The target was NEQ179, with the sequence: MDINEIRRHVMEGKAVIGTNKTLKLLKLGQLSAVVLAKNVPDYIKEDIEYYAKLSNIPVIQVDLFNDELGAALKKRFKVSVVGILK

The starting binder was a nanobody, numbered sequentially along its chain: QVQLQESGGGLVQAGGSLRLSCAASGTSISRAHMGWYRQAPGKEREFVAAIYTGDFIDYADSVKGRFTISRDNAKNTVYLQMNSLKPEDTAVYYCAVSNSVIVSDGSWDYWGQGTQVTVSS

Backbone model:
């Protein structure tokens, strides 16, 4: 996964940021992919994995800690979970 | 036993095109994540393109608009169509597969042997 592609999706309004919003849209079948930080908590990773398997969409875990992922997406806060919209 | 066999590499002039193929055996690609990476001499292996389950597709910035990844489930084969080739595209190209729900960057389950692409200036 190219981080620049993720940033473009975020900048174009084609992504959602955050665990709760991502899980909500994932359960509604509105995502095409989920991106996880390296240090996402296991219980979040397990929940995302379960629903992504049901929807047959990929989960990509990047080699960036949540502060690094936040910075790469040009955010002033840590980012652990990103949902890519359909 | 999972095996990936790349083919279609070769020597081509700048501006030319090549189509790489990656034939898989021992696994079905229809429910797998498939990727292409490349490694130039003295450089680290770098991401090129991936086609994930559900047909989510991702490209490196350097190849977007020039390369196209696709798959043929009946032939259990993934393709990389490379157009407008540049000398900077010269590398060994590797195919990779993952059957895991979660794919970690650079941590694919199986890799092919690679095929050489050389783009003359």

All structures and effects reported here were computed with a structural model and remain plausible but untested predictions.

## Mutant V103F

V103F was predicted to enhance affinity and became the template, the design from which further mutants were made. In the binder's CDR3, Val103 had formed backbone hydrogen bonds with Val59 and Gln61 of a target strand. Phenylalanine kept these and also reached the target's Ile60. This added nonpolar contact may have outweighed the loss of a backbone bond between binder Asp105 and target Gln61.

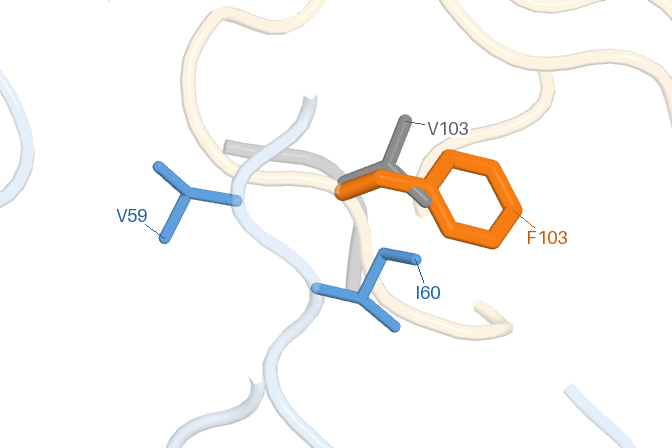
V103F beside target Val59 and Ile60, with the old side chain gray, the new one orange and target residues blue. Here and below, any dashes link polar atoms that lie close in one sampled model; only those that persist from model to model count as bonds in the text.

## Mutant I102V+F103A+S104T

The I102V+F103A+S104T form was expected to grip the target less tightly and was set aside. In CDR3, Val102 retained isoleucine's contacts with target Lys45, Glu49 and Val59 and added Gln61, which Thr104, like serine, only grazed. Ala103 kept the backbone bonds but lost target Ile60. Smaller nonpolar side chains may have cost more than the renewed hydrogen bonds of binder Asp105 repaid.

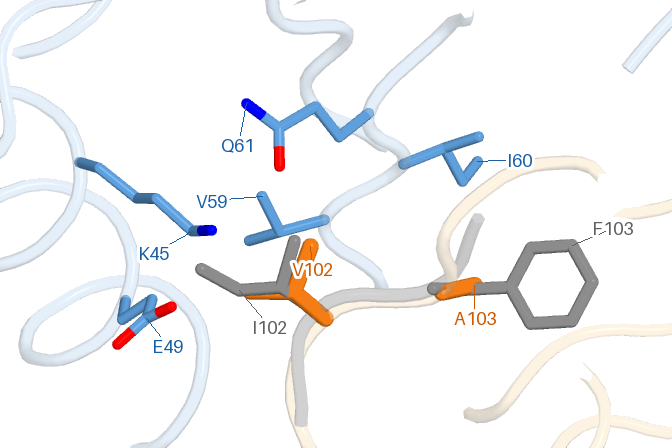
I102V and F103A with target Lys45, Glu49, Val59, Ile60 and Gln61.

## Mutant I102W+F103S

Predicted binding after I102W+F103S was sharply reduced, and no reliable complex emerged. Tryptophan may have been too bulky for isoleucine's place between the target's helix and strand, while serine gave up the ring that had met target Ile60.

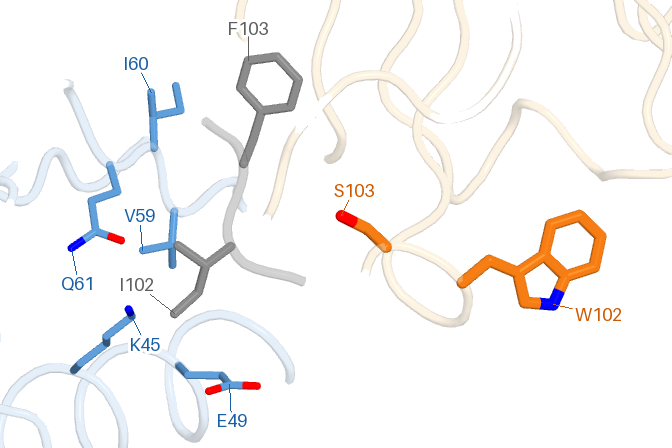
I102W and F103S laid onto the template's pose, near target Lys45, Glu49, Val59, Ile60 and Gln61.

## Mutant D58S+S104T

Computed affinity following D58S+S104T turned out far higher, and this mutant became the template. In CDR2, Asp58 had contacted target Met1 and Asp2, placing a negative charge in an acidic neighborhood. Ser58 instead hydrogen-bonded to target Glu5, as did the backbone of binder Tyr59, and framework Phe47 met target Met1. Thr104 remained marginal to the interface. Relief of charge repulsion was a plausible cause, although the swaps were not separated.

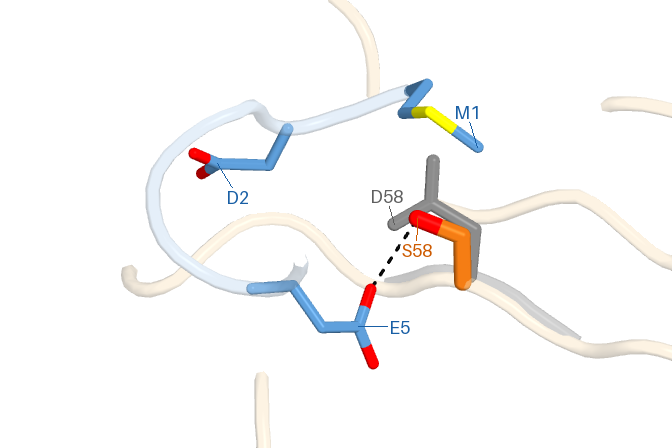
D58S with target Met1, Asp2 and Glu5.

## Mutant G54N

G54N was predicted to lower affinity and was not retained. Glycine in CDR2 had only brushed target Asn56, whereas asparagine lay against Asn56 and Pro58 and hydrogen-bonded to the Ser32 backbone. Nearby contacts were rearranged: among the losses, binder Tyr52 left target Met1 and binder Phe56 left target Ile60. In this setting, the gains apparently did not cover the losses.

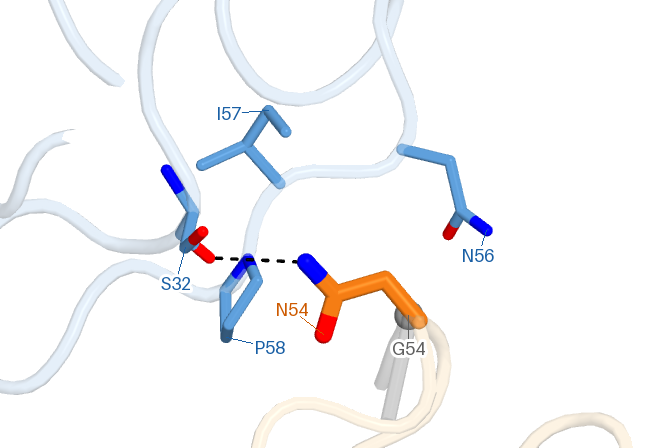
G54N with target Ser32, Asn56, Ile57 and Pro58.

## Mutant Y52S+F56L+S58E

The Y52S+F56L+S58E form was expected to hold the target far less tightly and could not be placed with confidence. It removed the CDR2 rings that had covered a nonpolar target patch, Tyr52 over Met1, Pro58 and Ile60, and Phe56 over Ala33, Pro58, Ile60 and Ile84. It also returned an acid to the vicinity of target Glu5. Any of these changes could have contributed.

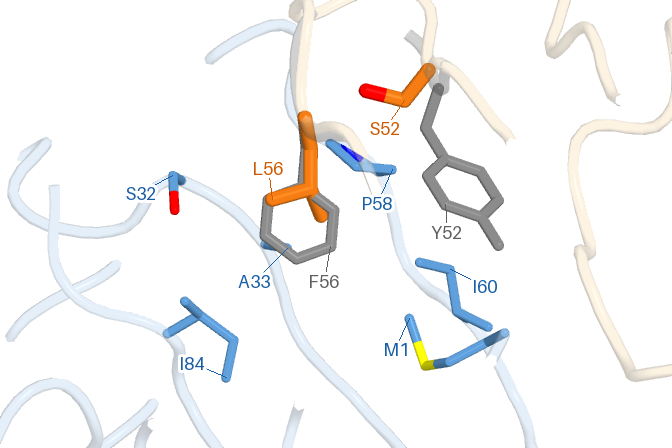
F56L and Y52S laid onto the template's pose, near target Met1, Ala33, Pro58, Ile60 and Ile84.

## Mutant F56I+S58T+Y59R+F103W

Modelled binding after F56I+S58T+Y59R+F103W fell steeply, leaving no trustworthy pose. The swaps removed the Phe56 ring, altered both binder residues bonded to target Glu5 and enlarged the side chain beside target Ile60. Their effects could not be disentangled.

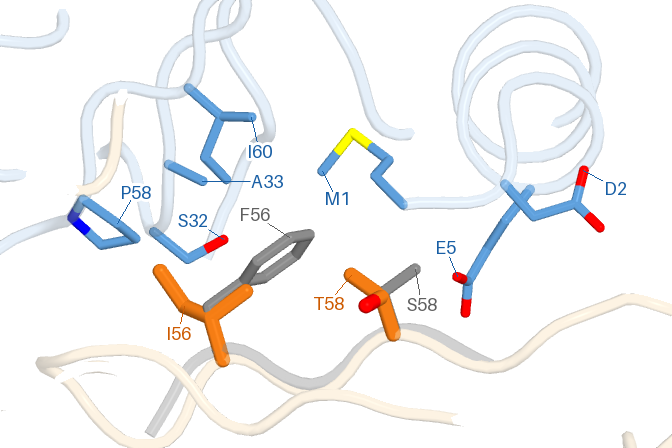
F56I and S58T laid onto the template's pose, near target Met1, Glu5, Ala33, Pro58 and Ile60.

## Mutant H33I+F56M+I57Y+D105A

Predicted affinity following H33I+F56M+I57Y+D105A was much lower, again without a credible complex. In the template, His33 of CDR1 had touched target Pro58, Ile57 of CDR2 had skimmed Glu5, and Asp105 had bonded to Met1 and Gln61. Flexible methionine may have replaced the flat Phe56 ring poorly, but the other swaps could also have been responsible.

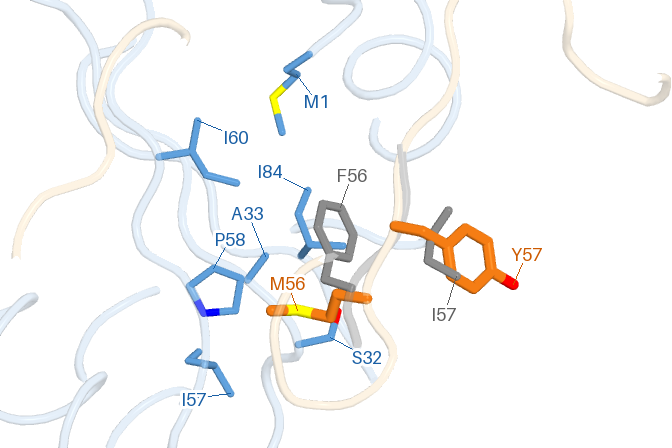
F56M and I57Y laid onto the template's pose, near target Met1, Ala33, Pro58, Ile60 and Ile84.

## Mutant F56I+Y59D+I102V+T104P

F56I+Y59D+I102V+T104P was predicted to weaken affinity greatly, and its placement was uncertain. Besides shortening Ile102, it put an acid near target Glu5 and a conformationally restricted proline beside the CDR3 backbone pairing. Every mutant lacking Phe56 had now lost its pose, which suggested that the ring mattered, although it was never replaced alone.

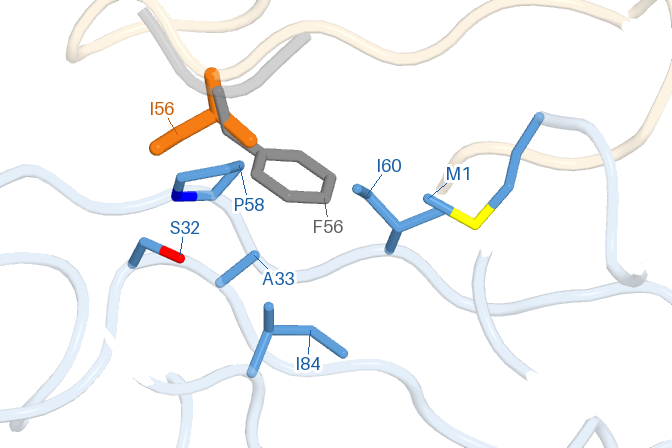
F56I laid onto the template's pose, near target Met1, Ala33, Pro58, Ile60 and Ile84.

## Mutant S98T

The S98T form was expected to bind less tightly and was dropped. Neither side chain at this CDR3 position had a lasting contact with the target. Binder Thr53 and Phe56 gained contacts with target Pro58 and Met1, respectively, which did not explain the decline.

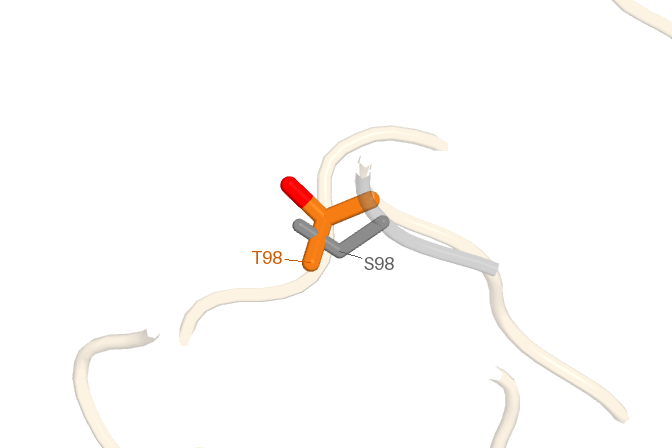
S98T, with no target residue close enough to draw.

## Mutant T53S+G54N+F103V

Predicted binding after T53S+G54N+F103V improved, and the mutant became the template. Ser53 hydrogen-bonded to target Asn56, where threonine had simply rested, and Asn54 again engaged the Ser32 backbone and Pro58. Binder Phe56 exchanged target Pro58 and Ile60 for Met1 and Ser32. The restored Val103 gave up Ile60 but kept its backbone bonds. Since G54N alone had been unfavorable, either its value depended on the accompanying swaps or they outweighed its cost.

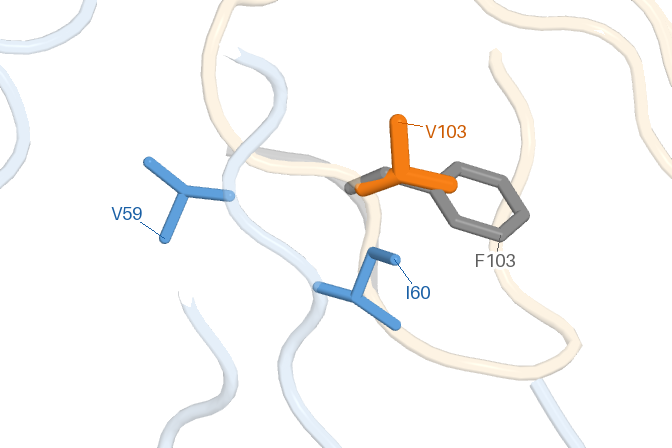
F103V with target Val59 and Ile60.

## Mutant N99D+S100R+S107N

Computed affinity following N99D+S100R+S107N was essentially unchanged, and the template stood. None of these CDR3 positions engaged the target consistently before or after, so the new charges presumably found no partner there.

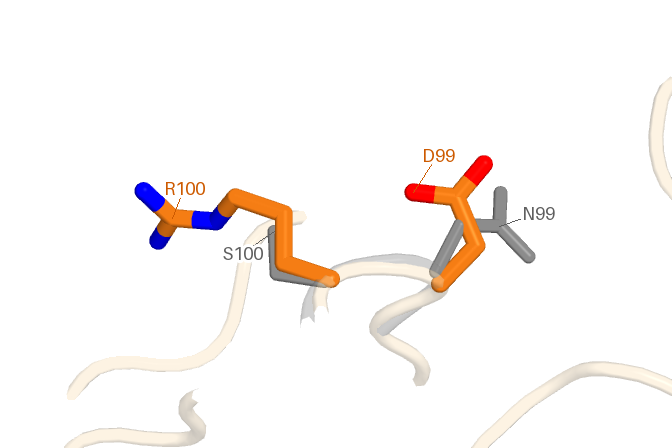
N99D and S100R, with no target residue within drawing range.

## Mutant S58G+V101L

S58G+V101L was predicted to lower affinity and was discarded. Glycine lacked the hydroxyl that had bonded to target Glu5. In CDR3, Leu101 kept valine's backbone bond to target Val59 and its contacts with helical Glu49 and Lys53, but lost Ala52. Either the missing bond or a poorer fit against the helix could have been the cause.

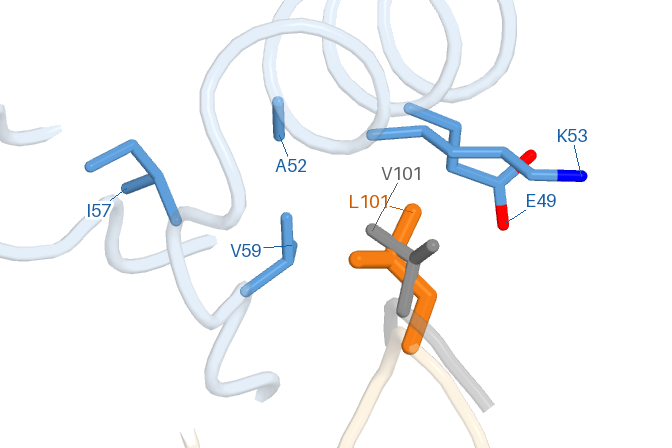
V101L with target Glu49, Ala52, Lys53, Ile57 and Val59.

## Mutant A32V

The A32V form was expected to grip the target about as tightly and was not adopted. This CDR1 position made no persistent target contact with either side chain, so the added bulk probably had little to act on.

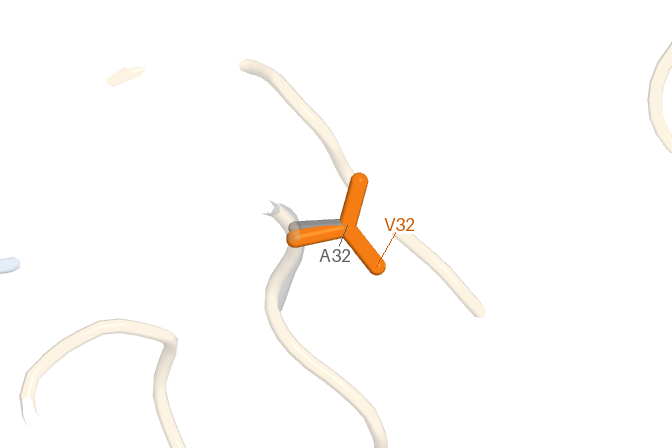
A32V, with no target residue near enough to show.

## Mutant M34T+G106K+S107N

Modelled binding after M34T+G106K+S107N stayed about level, leaving the template in place. Position 34 in CDR1 and positions 106 and 107 in CDR3 still lacked stable target contacts. A new contact between binder Ser58 and target Met1 brought no evident benefit.

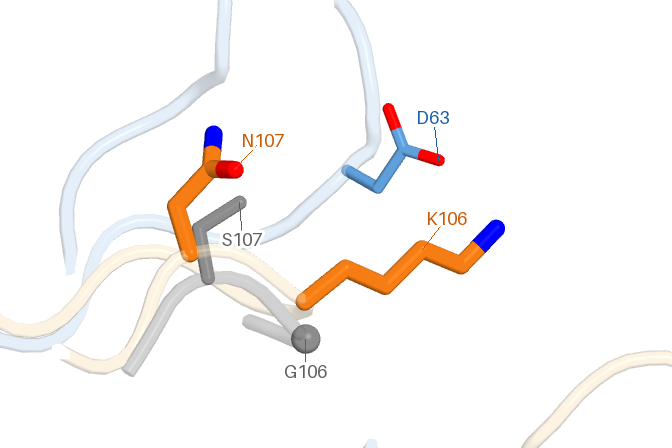
G106K and S107N with target Asp63.

## Mutant N54L+T104L

Predicted affinity following N54L+T104L turned out lower, and neither swap was kept. Leu54 touched target Asn56 but lost Pro58 and could not reproduce asparagine's bond to the Ser32 backbone. The bond from binder Ser53 also moved to the Asn56 backbone. Leu104 made fuller contact with target Gln61 than threonine had, apparently without compensating for the disturbance in CDR2.

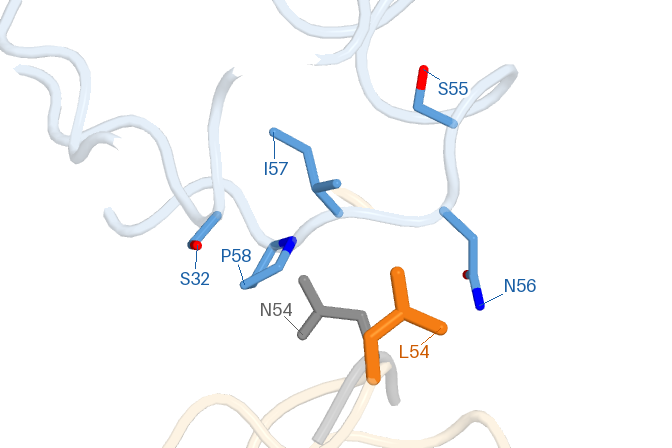
N54L with target Ser32, Ser55, Asn56, Ile57 and Pro58.

## Mutant S98T+S100R+G106K+S107N

S98T+S100R+G106K+S107N was predicted to enhance affinity and became the template. None of these CDR3 residues held a steady contact with the target before or after. Elsewhere, framework Lys64 came against target Arg8, and binder Asp105 lost its backbone bond to Gln61. The contacts did not account for the gain, and each swap had previously appeared in a neutral or unfavorable mutant.

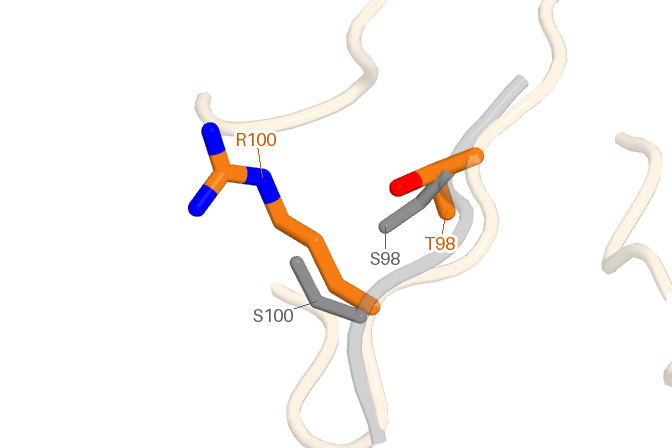
S98T and S100R, with no target residue close enough to appear.

## Mutant Y59Q

The Y59Q form was expected to hold the target about as tightly and was not carried forward. This CDR2 residue bonded to target Glu5 through its backbone, which glutamine supplied just as tyrosine had.

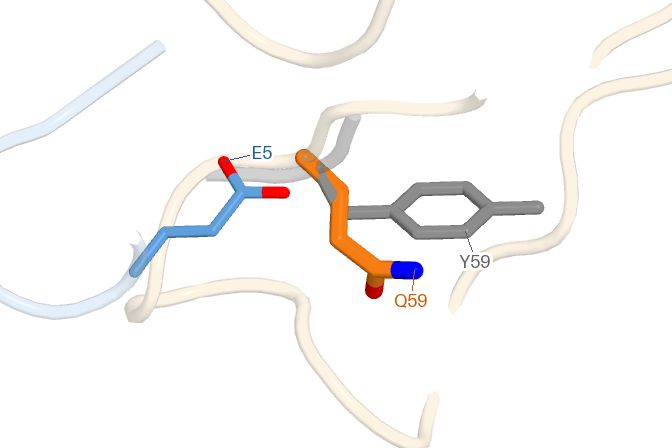
Y59Q with target Glu5.

## What the target favored

The best design carried T53S+G54N+D58S+S98T+S100R+S104T+G106K+S107N. It had a confidently modelled interface and was predicted to bind far better than the starting nanobody.

Its sequence was: QVQLQESGGGLVQAGGSLRLSCAASGTSISRAHMGWYRQAPGKEREFVAAIYSNDFISYADSVKGRFTISRDNAKNTVYLQMNSLKPEDTAVYYCAVTNRVIVTDKNWDYWGQGTQVTVSS

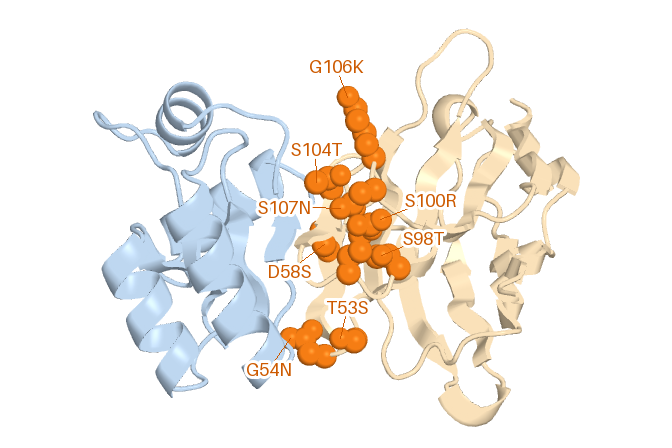
The final complex, with the target pale blue, the binder pale orange and side chains that differed from the start as orange spheres.

The predictions favored a CDR3 whose backbone paired with target Val59 and Gln61, with branched nonpolar Val101 and Ile102 against the neighboring helix. Position 103 accepted valine or phenylalanine, depending on context. In CDR2, they favored keeping aromatic Tyr52 and Phe56 over the target patch formed by Met1, Ala33, Pro58, Ile60 and Ile84. Small polar residues suited the surrounding sites: binder Ser58 for target Glu5 and, in the final combination, Ser53 for Asn56 and Asn54 for the Ser32 backbone. Framework Phe47 against target Met1, and Asp61 in a salt bridge with target Arg8, completed the site but were never varied.

The predictions argued against an acid or glycine at binder position 58, leucine at 54, larger side chains at 101 and 102, and loss of the CDR2 rings. These cautions remained tentative, because each rested on mutants that combined several swaps.